Side-chain swaps in a minibinder against ribosomal protein uL10

The target was large ribosomal subunit protein uL10 from the Terrabacteria group: MKEATLQKKVEQVNEVLEKFQNAGSTIFIDYLGLNVSEITELRKKLHAENCEMKVIKNNILKRAAELAGYEGLEDVFKGPSAVAISEGATNASKVIYDFAKHNDKLVVKAGVVEGKVIPLEDLKVIASLPDKNGMLSMLLSVLQAPIRNLACAIKAVSELEA

The starting design was a 74-residue helical minibinder: SEREETKEIVDKKKNQFKELVSKYRSAGIDTSKIEEIFNKGVEEADKYFEKGQKYLYMFQIYKTLMEVLEELAQ

The two are predicted to dock like this:
Amino acid sequence: MKEATLQKKVEQVNEVLEKFQNAGSTIFIDYLGLNVSEITELRKKLHAENCEMKVIKNNILKRAAELAGYEGLEDVFKGPSAVAISEGATNASKVIYDFAKHNDKLVVKAGVVEGKVIPLEDLKVIASLPDKNGMLSMLLSVLQAPIRNLACAIKAVSELEA
Amino acid sequence: SEREETKEIVDKKKNQFKELVSKYRSAGIDTSKIEEIFNKGVEEADKYFEKGQKYLYMFQIYKTLMEVLEELAQ
């Protein structure tokens, strides 16, 4: 391998690594079977939500993921890969999973949120949840109903037994 | 700070869970399963908190609370 070619690959790996380290989320997708029009549409929808989509050679992706400390991605780097990268935790996955509802050729291979490789089941749930501020509001409301229901039942029983 | 605000909300949920357990126990309901679910989920969430992974912290707490509610619905 020529020295200039090796140095160019190192630069490409470092560029991708910097993007991974600054990202709030990174979604790895298989786009095999999408035509050019569909890929252009997906890229446009991602861009509208402040995400970028890049097709990157698997040897560059694999090395950048290793340097970023991402584990369990061995199968991701088989076949064509693209990445959707965002500063936000939820916006890239929302666009991708919404697109996949209407196009089954788009396959989510893996997701990384806040630097952690997470199970695809959890990634799909995250895609349906609000951003950070909305999550705070949602957490405030969870559990209120069970406490109220129990209190109502206890009061009703005490009124009957009295 | 944003980190402190998130922790305060999660601590409020921890206290609400303790209140739920206390009321259910006083009504004769076995709470051992929901306590196991909650304790394991919080332990996992605290790992995210220690790493500064704020969204995953909230997500793990959310997921844990939904499991508790699902168990109670049976």

The site combined a largely hydrophobic helical surface, running from target M135 to I154, with a more polar region around E114, K116, D122 and K132. Binder helices 1 and 3 supplied most of the contacts. Below, residues numbered 89 or higher belong to the target, and all others to the binder. All structures and binding effects here were computed and would need confirming by experiment.

1. The first step was L72F in helix 3, where the leucine had no steady contact with the target. With this swap introduced, the predicted verdict for binding was little change. F72 reached target L150, but contacts elsewhere were both gained and lost, which may have left no net benefit. The start remained the running best.

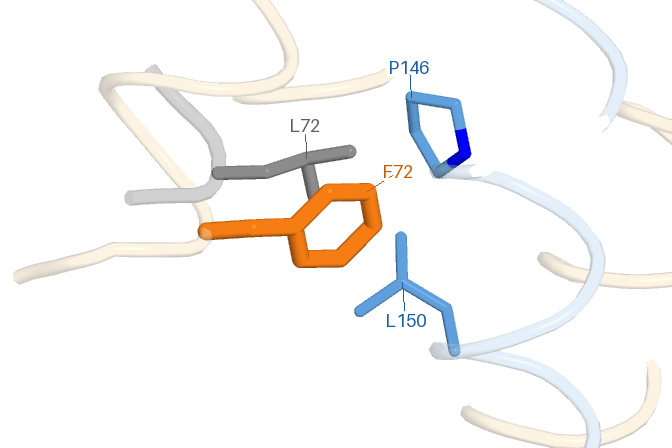
L72F near target P146 and L150, with the old side chain gray, the new one orange and target residues blue. Only one of the repeated predictions is pictured each time, with dashes for its possible hydrogen bonds; the text follows the consensus of the predictions, so the two can differ.

2. K63H replaced a helix 3 lysine that formed a salt bridge with target D122. When this swap was made, modelled binding went down, and it was dropped. H63 had no lasting contact, probably because histidine is shorter and mostly uncharged, a poor substitute for lysine opposite a carboxylate.

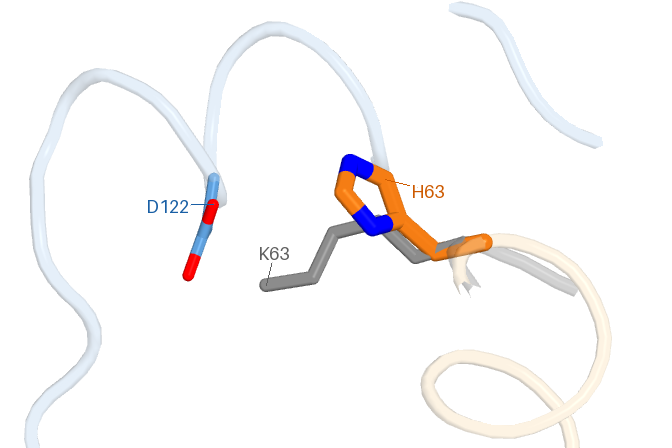
K63H beside target D122.

3. Y24W, L56P and F59W came together. Binder Y24 lay against target L150, L56 touched V113 and K116 while its backbone hydrogen-bonded to E114, and F59 covered D122, V125, I126 and L129. Predicted affinity decreased sharply, and the set was rejected. The variant could not be placed reliably on the target. Proline lacks a backbone amide hydrogen and may have broken the E114 bond, but either bulky tryptophan could also have interfered.

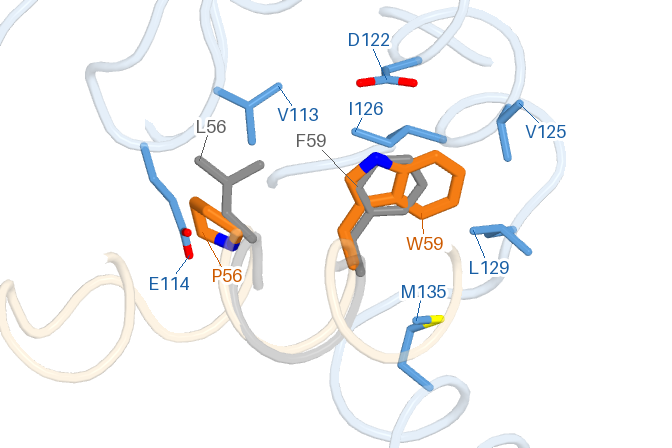
F59W and L56P laid onto the earlier design's pose, near target V113, E114, D122 and I126.

4. Y55M changed a helix 3 tyrosine nestled among target A89, T90, I126, D131, K132 and M135, with a hydrogen bond to the backbone of P130. The computed verdict was impaired binding, so the tyrosine stayed. M55 kept the backbone bond to E114 but packed only against T90 and M135. Methionine apparently could replace neither the broad ring nor its hydroxyl.

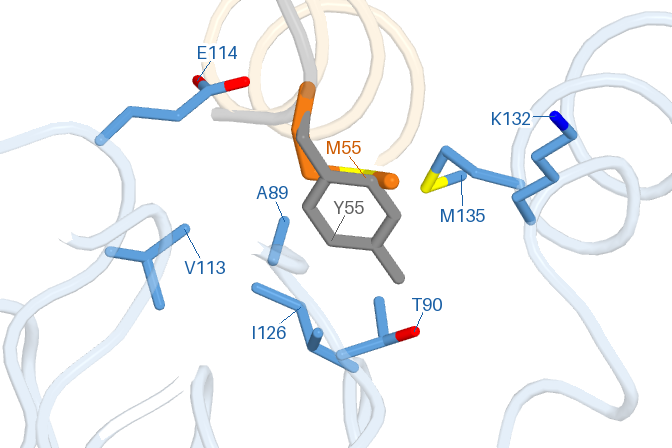
Y55M among target A89, T90, E114, I126, K132 and M135.

5. E5A shortened a helix 1 glutamate that only grazed target L136. Modelled binding stayed about level, and the swap was not kept. A5 made no steady contact, suggesting that there had been little to lose here.

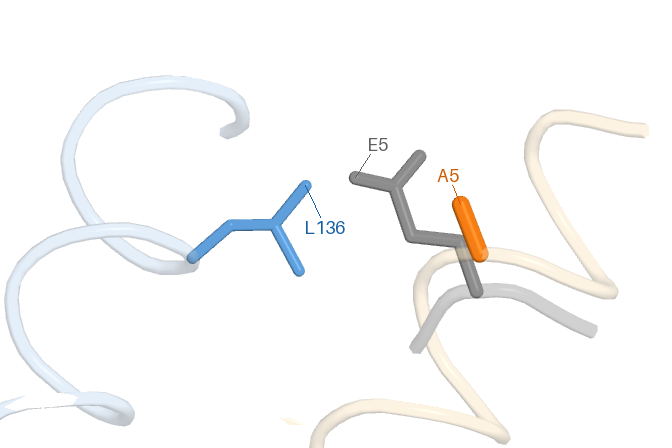
E5A near target L136.

6. L20M altered a helix 1 leucine resting on target P146 and I147. Expected affinity stayed put, as did the running best. M20 merely brushed I147 and L150, while binder Q16 picked up I147, perhaps offsetting the looser fit.

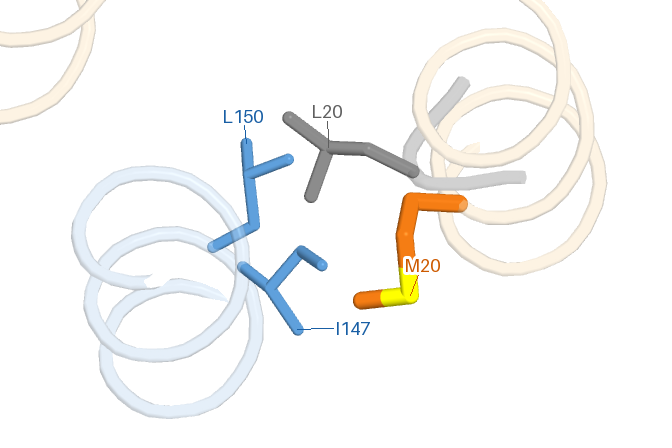
L20M near target I147 and L150, with the old binder laid onto the new pose.

7. K54L replaced the lysine at the start of helix 3, which hydrogen-bonded through its backbone to target E114 and sat close to the positive K132. The predicted verdict was improved binding, and this became the running best. L54 preserved the backbone bond, so relief of charge repulsion was the likely reason.

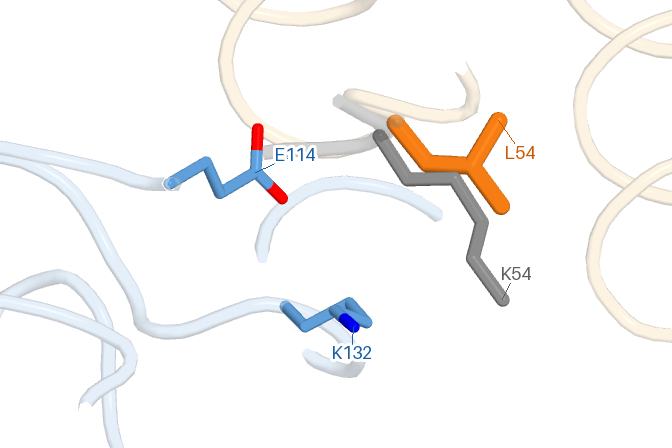
K54L with target E114 and K132.

8. Y55M was tried again, now alongside L54, with the tyrosine still in its pocket and bonded to target P130. Modelled binding went down, and Y55 was retained. M55 touched A89, K132 and M135 but lost T90, I126, D131 and the P130 bond. The same result in both backgrounds suggested that this pocket suited tyrosine's shape and hydroxyl.

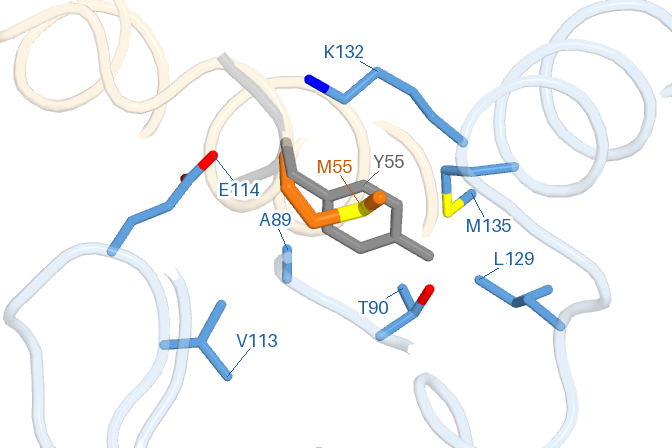
Y55M in the L54 background, near target A89, T90, E114, K132 and M135.

9. This step combined I9K, Q53K and Y62F. Binder I9 touched target L136, L139 and L140, loop residue Q53 bonded to the E114 backbone, and Y62 lay on L129, M135 and M138. Predicted affinity hardly moved, and none was carried forward. K53 and F62 preserved the old contacts, whereas K9 kept only L140. New packing by binder F17 and L20 may have compensated, though the individual effects could not be separated.

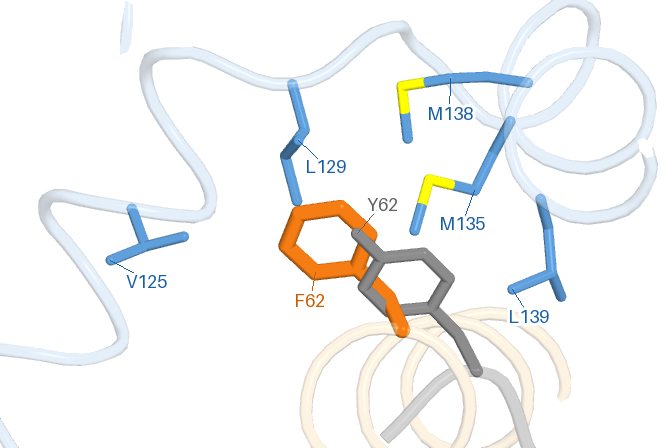
Y62F among target V125, L129, M135, M138 and L139.

10. S1D changed the binder's first residue, which had no regular partner on the target. The computed verdict for binding was essentially no change, and the serine stayed. D1 also found no partner, consistent with a position outside the interface.

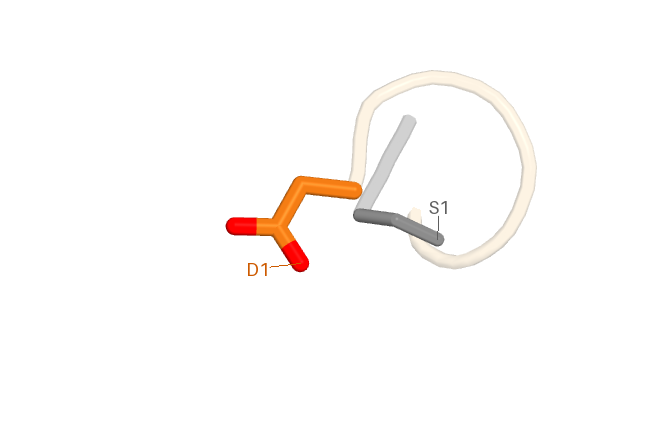
S1D, with no target residue close enough to be drawn.

11. L69Y enlarged a helix 3 leucine that touched target P146. Modelled binding stayed about the same, so the running best stood. Y69 packed against V142, L143 and P146 and hydrogen-bonded to the backbones of V142 and L143. The richer contacts did not explain the flat result, although new hydrogen bonds often only repay the cost of displacing water.

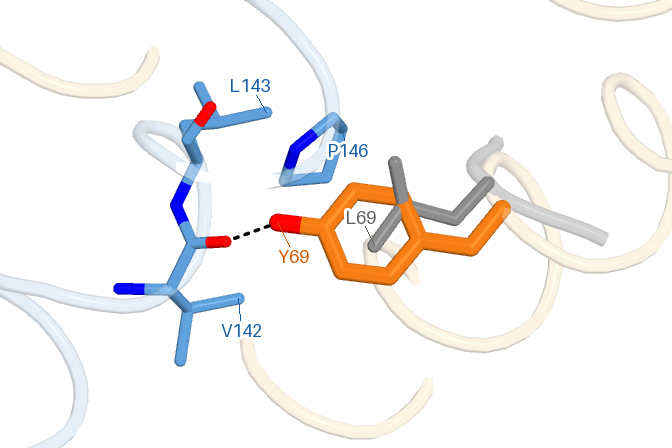
L69Y against target V142, L143 and P146.

12. T6V, I9V and K23L all lay in helix 1. T6 touched target L136, I9 touched L136, L139 and L140, and K23 had no steady contact. Predicted affinity increased, and all three entered the running best. V6 kept L136, V9 kept L136 and L140, and L23 spread across I147, L150, A151 and I154. Covering that hydrophobic patch was a plausible source of the gain, but no swap was tested alone.

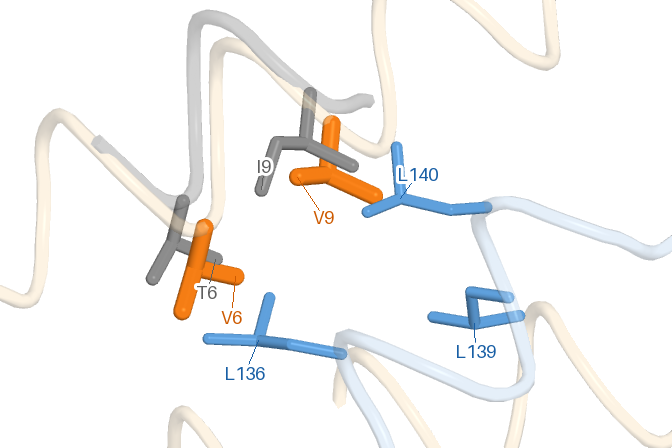
I9V and T6V near target L136, L139 and L140.

13. Q16H, F59R and Y62L came next. Binder Q16 lay on target L143 and I147, F59 on D122, V125, I126 and L129, and Y62 on L129, M135, M138 and L139. The predicted verdict was no clear change in binding, and the set was left behind. H16 held the same contacts, L62 lost L129, and R59 lost V125 but formed a salt bridge with D122. Binder K63 lost its own bridge to D122, so one ion pair may simply have replaced another.

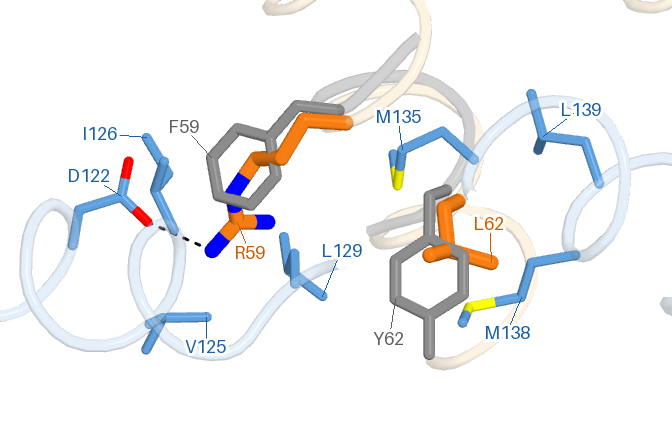
F59R and Y62L near target D122, I126, L129, M135 and M138.

14. K13V replaced a helix 1 lysine that lay against target L139 and L140 and hydrogen-bonded to their backbones and that of V142. Modelled binding went up, giving a new running best. V13 kept the packing without those bonds, while binder K12 reached L140, Q16 bonded to the L140 backbone, and F17 met L143. A compact nonpolar residue probably suited these leucines better than a charge that was costly to bury.

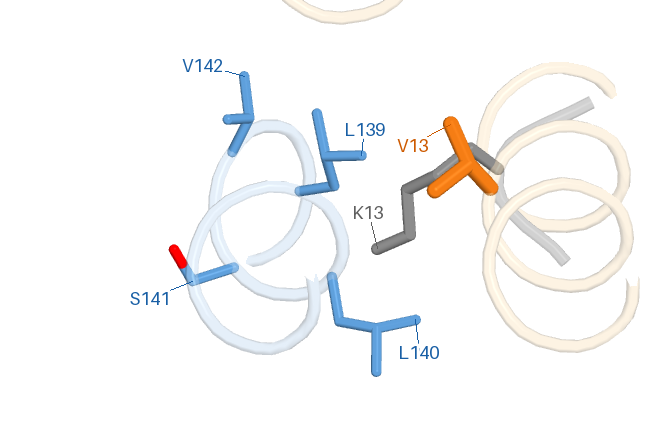
K13V beside target L139, L140, S141 and V142.

15. E2R, L56E and L69I were made together. Binder E2 formed a salt bridge with target K132, L56 rested on V113, E114 and K116, and L69 touched V142. Expected affinity decreased steeply, and the swaps were discarded. No trustworthy pose emerged, so contacts could not show why. R2 facing K132 and E56 beside E114 would both bring like charges together, which may have contributed.

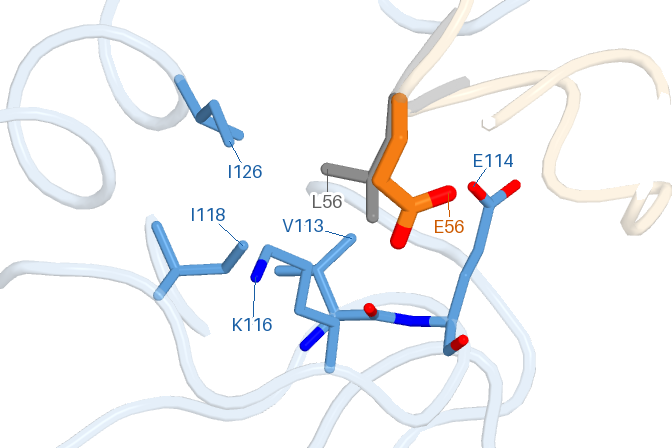
L56E laid onto the earlier design's pose, near target V113, E114, K116 and I118.

16. F59Y added a hydroxyl to the helix 3 ring covering target D122, V125, I126 and L129. The computed verdict was about the same binding, and F59 stayed. Y59 kept that packing and hydrogen-bonded to D122, a bond that perhaps added little in competition with water.

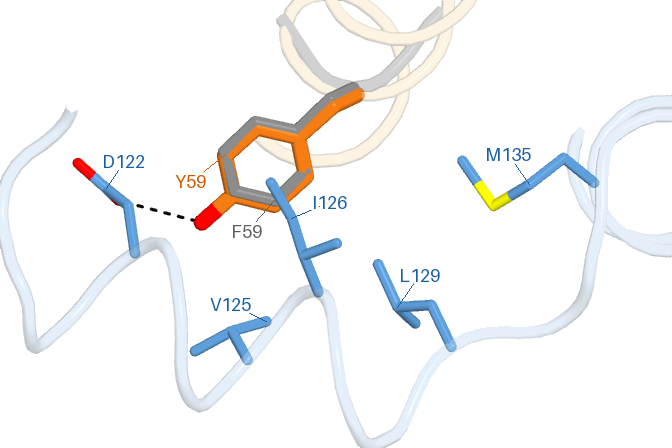
F59Y against target D122, V125, I126 and L129.

17. This step combined V9I, Q16R and L65F. Binder V9 touched target L136 and L140, Q16 bonded to the L140 backbone and lay on L143 and I147, and L65 sat against V142 and L143. Modelled binding went far down, and the running best held. I9 kept the same contacts, but R16 retained only I147, and F65 shifted to V142 and P146. Losing the L140 bond and disturbing the packing around L143 were likely causes, though no single swap could be blamed.

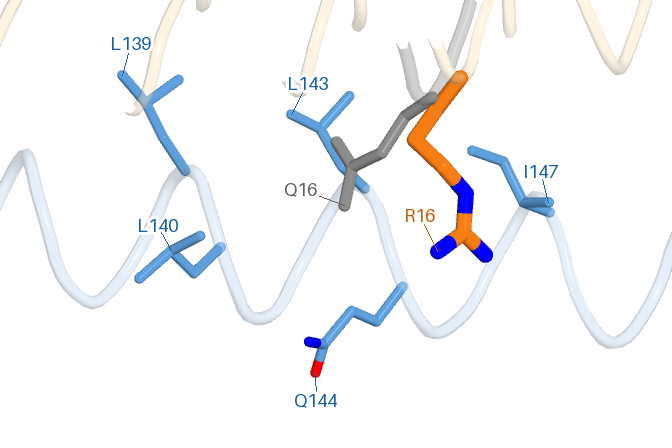
Q16R near target L140, L143, Q144 and I147.

The best design overall carried T6V, I9V, K13V, K23L and K54L, and was predicted to bind far better than the start, with a confidently modelled interface: SEREEVKEVVDKVKNQFKELVSLYRSAGIDTSKIEEIFNKGVEEADKYFEKGQLYLYMFQIYKTLMEVLEELAQ

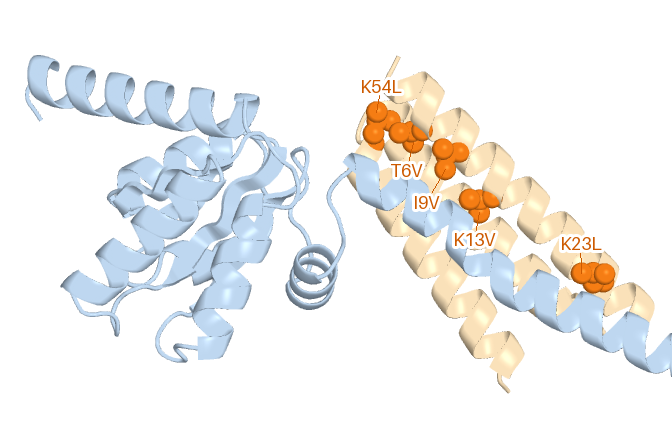
The final complex, with the target pale blue, the binder pale orange and side chains that differ from the start as orange spheres.

Along binder helix 1, the predictions favored nonpolar side chains facing the target's hydrophobic stretch from L136 to I154. That meant valine rather than lysine at 13 and, as a group, valines at 6 and 9 with leucine at 23. In helix 3, they favored an uncharged residue at 54, tyrosine at 55 in the pocket by target P130, and lysine at 63 opposite D122. Position 59 accepted phenylalanine or tyrosine.

The predictions also argued for keeping binder E2, Q16, L56 and L65, although that evidence came only from combined swaps. The changes to avoid appeared to be positive charge near target K132, proline or an acid at binder 56, and extra bulk around target L143. Added hydrogen bonds at binder 59 or 69 brought no predicted gain, whereas matching charges and covering hydrophobic surface appeared to matter more.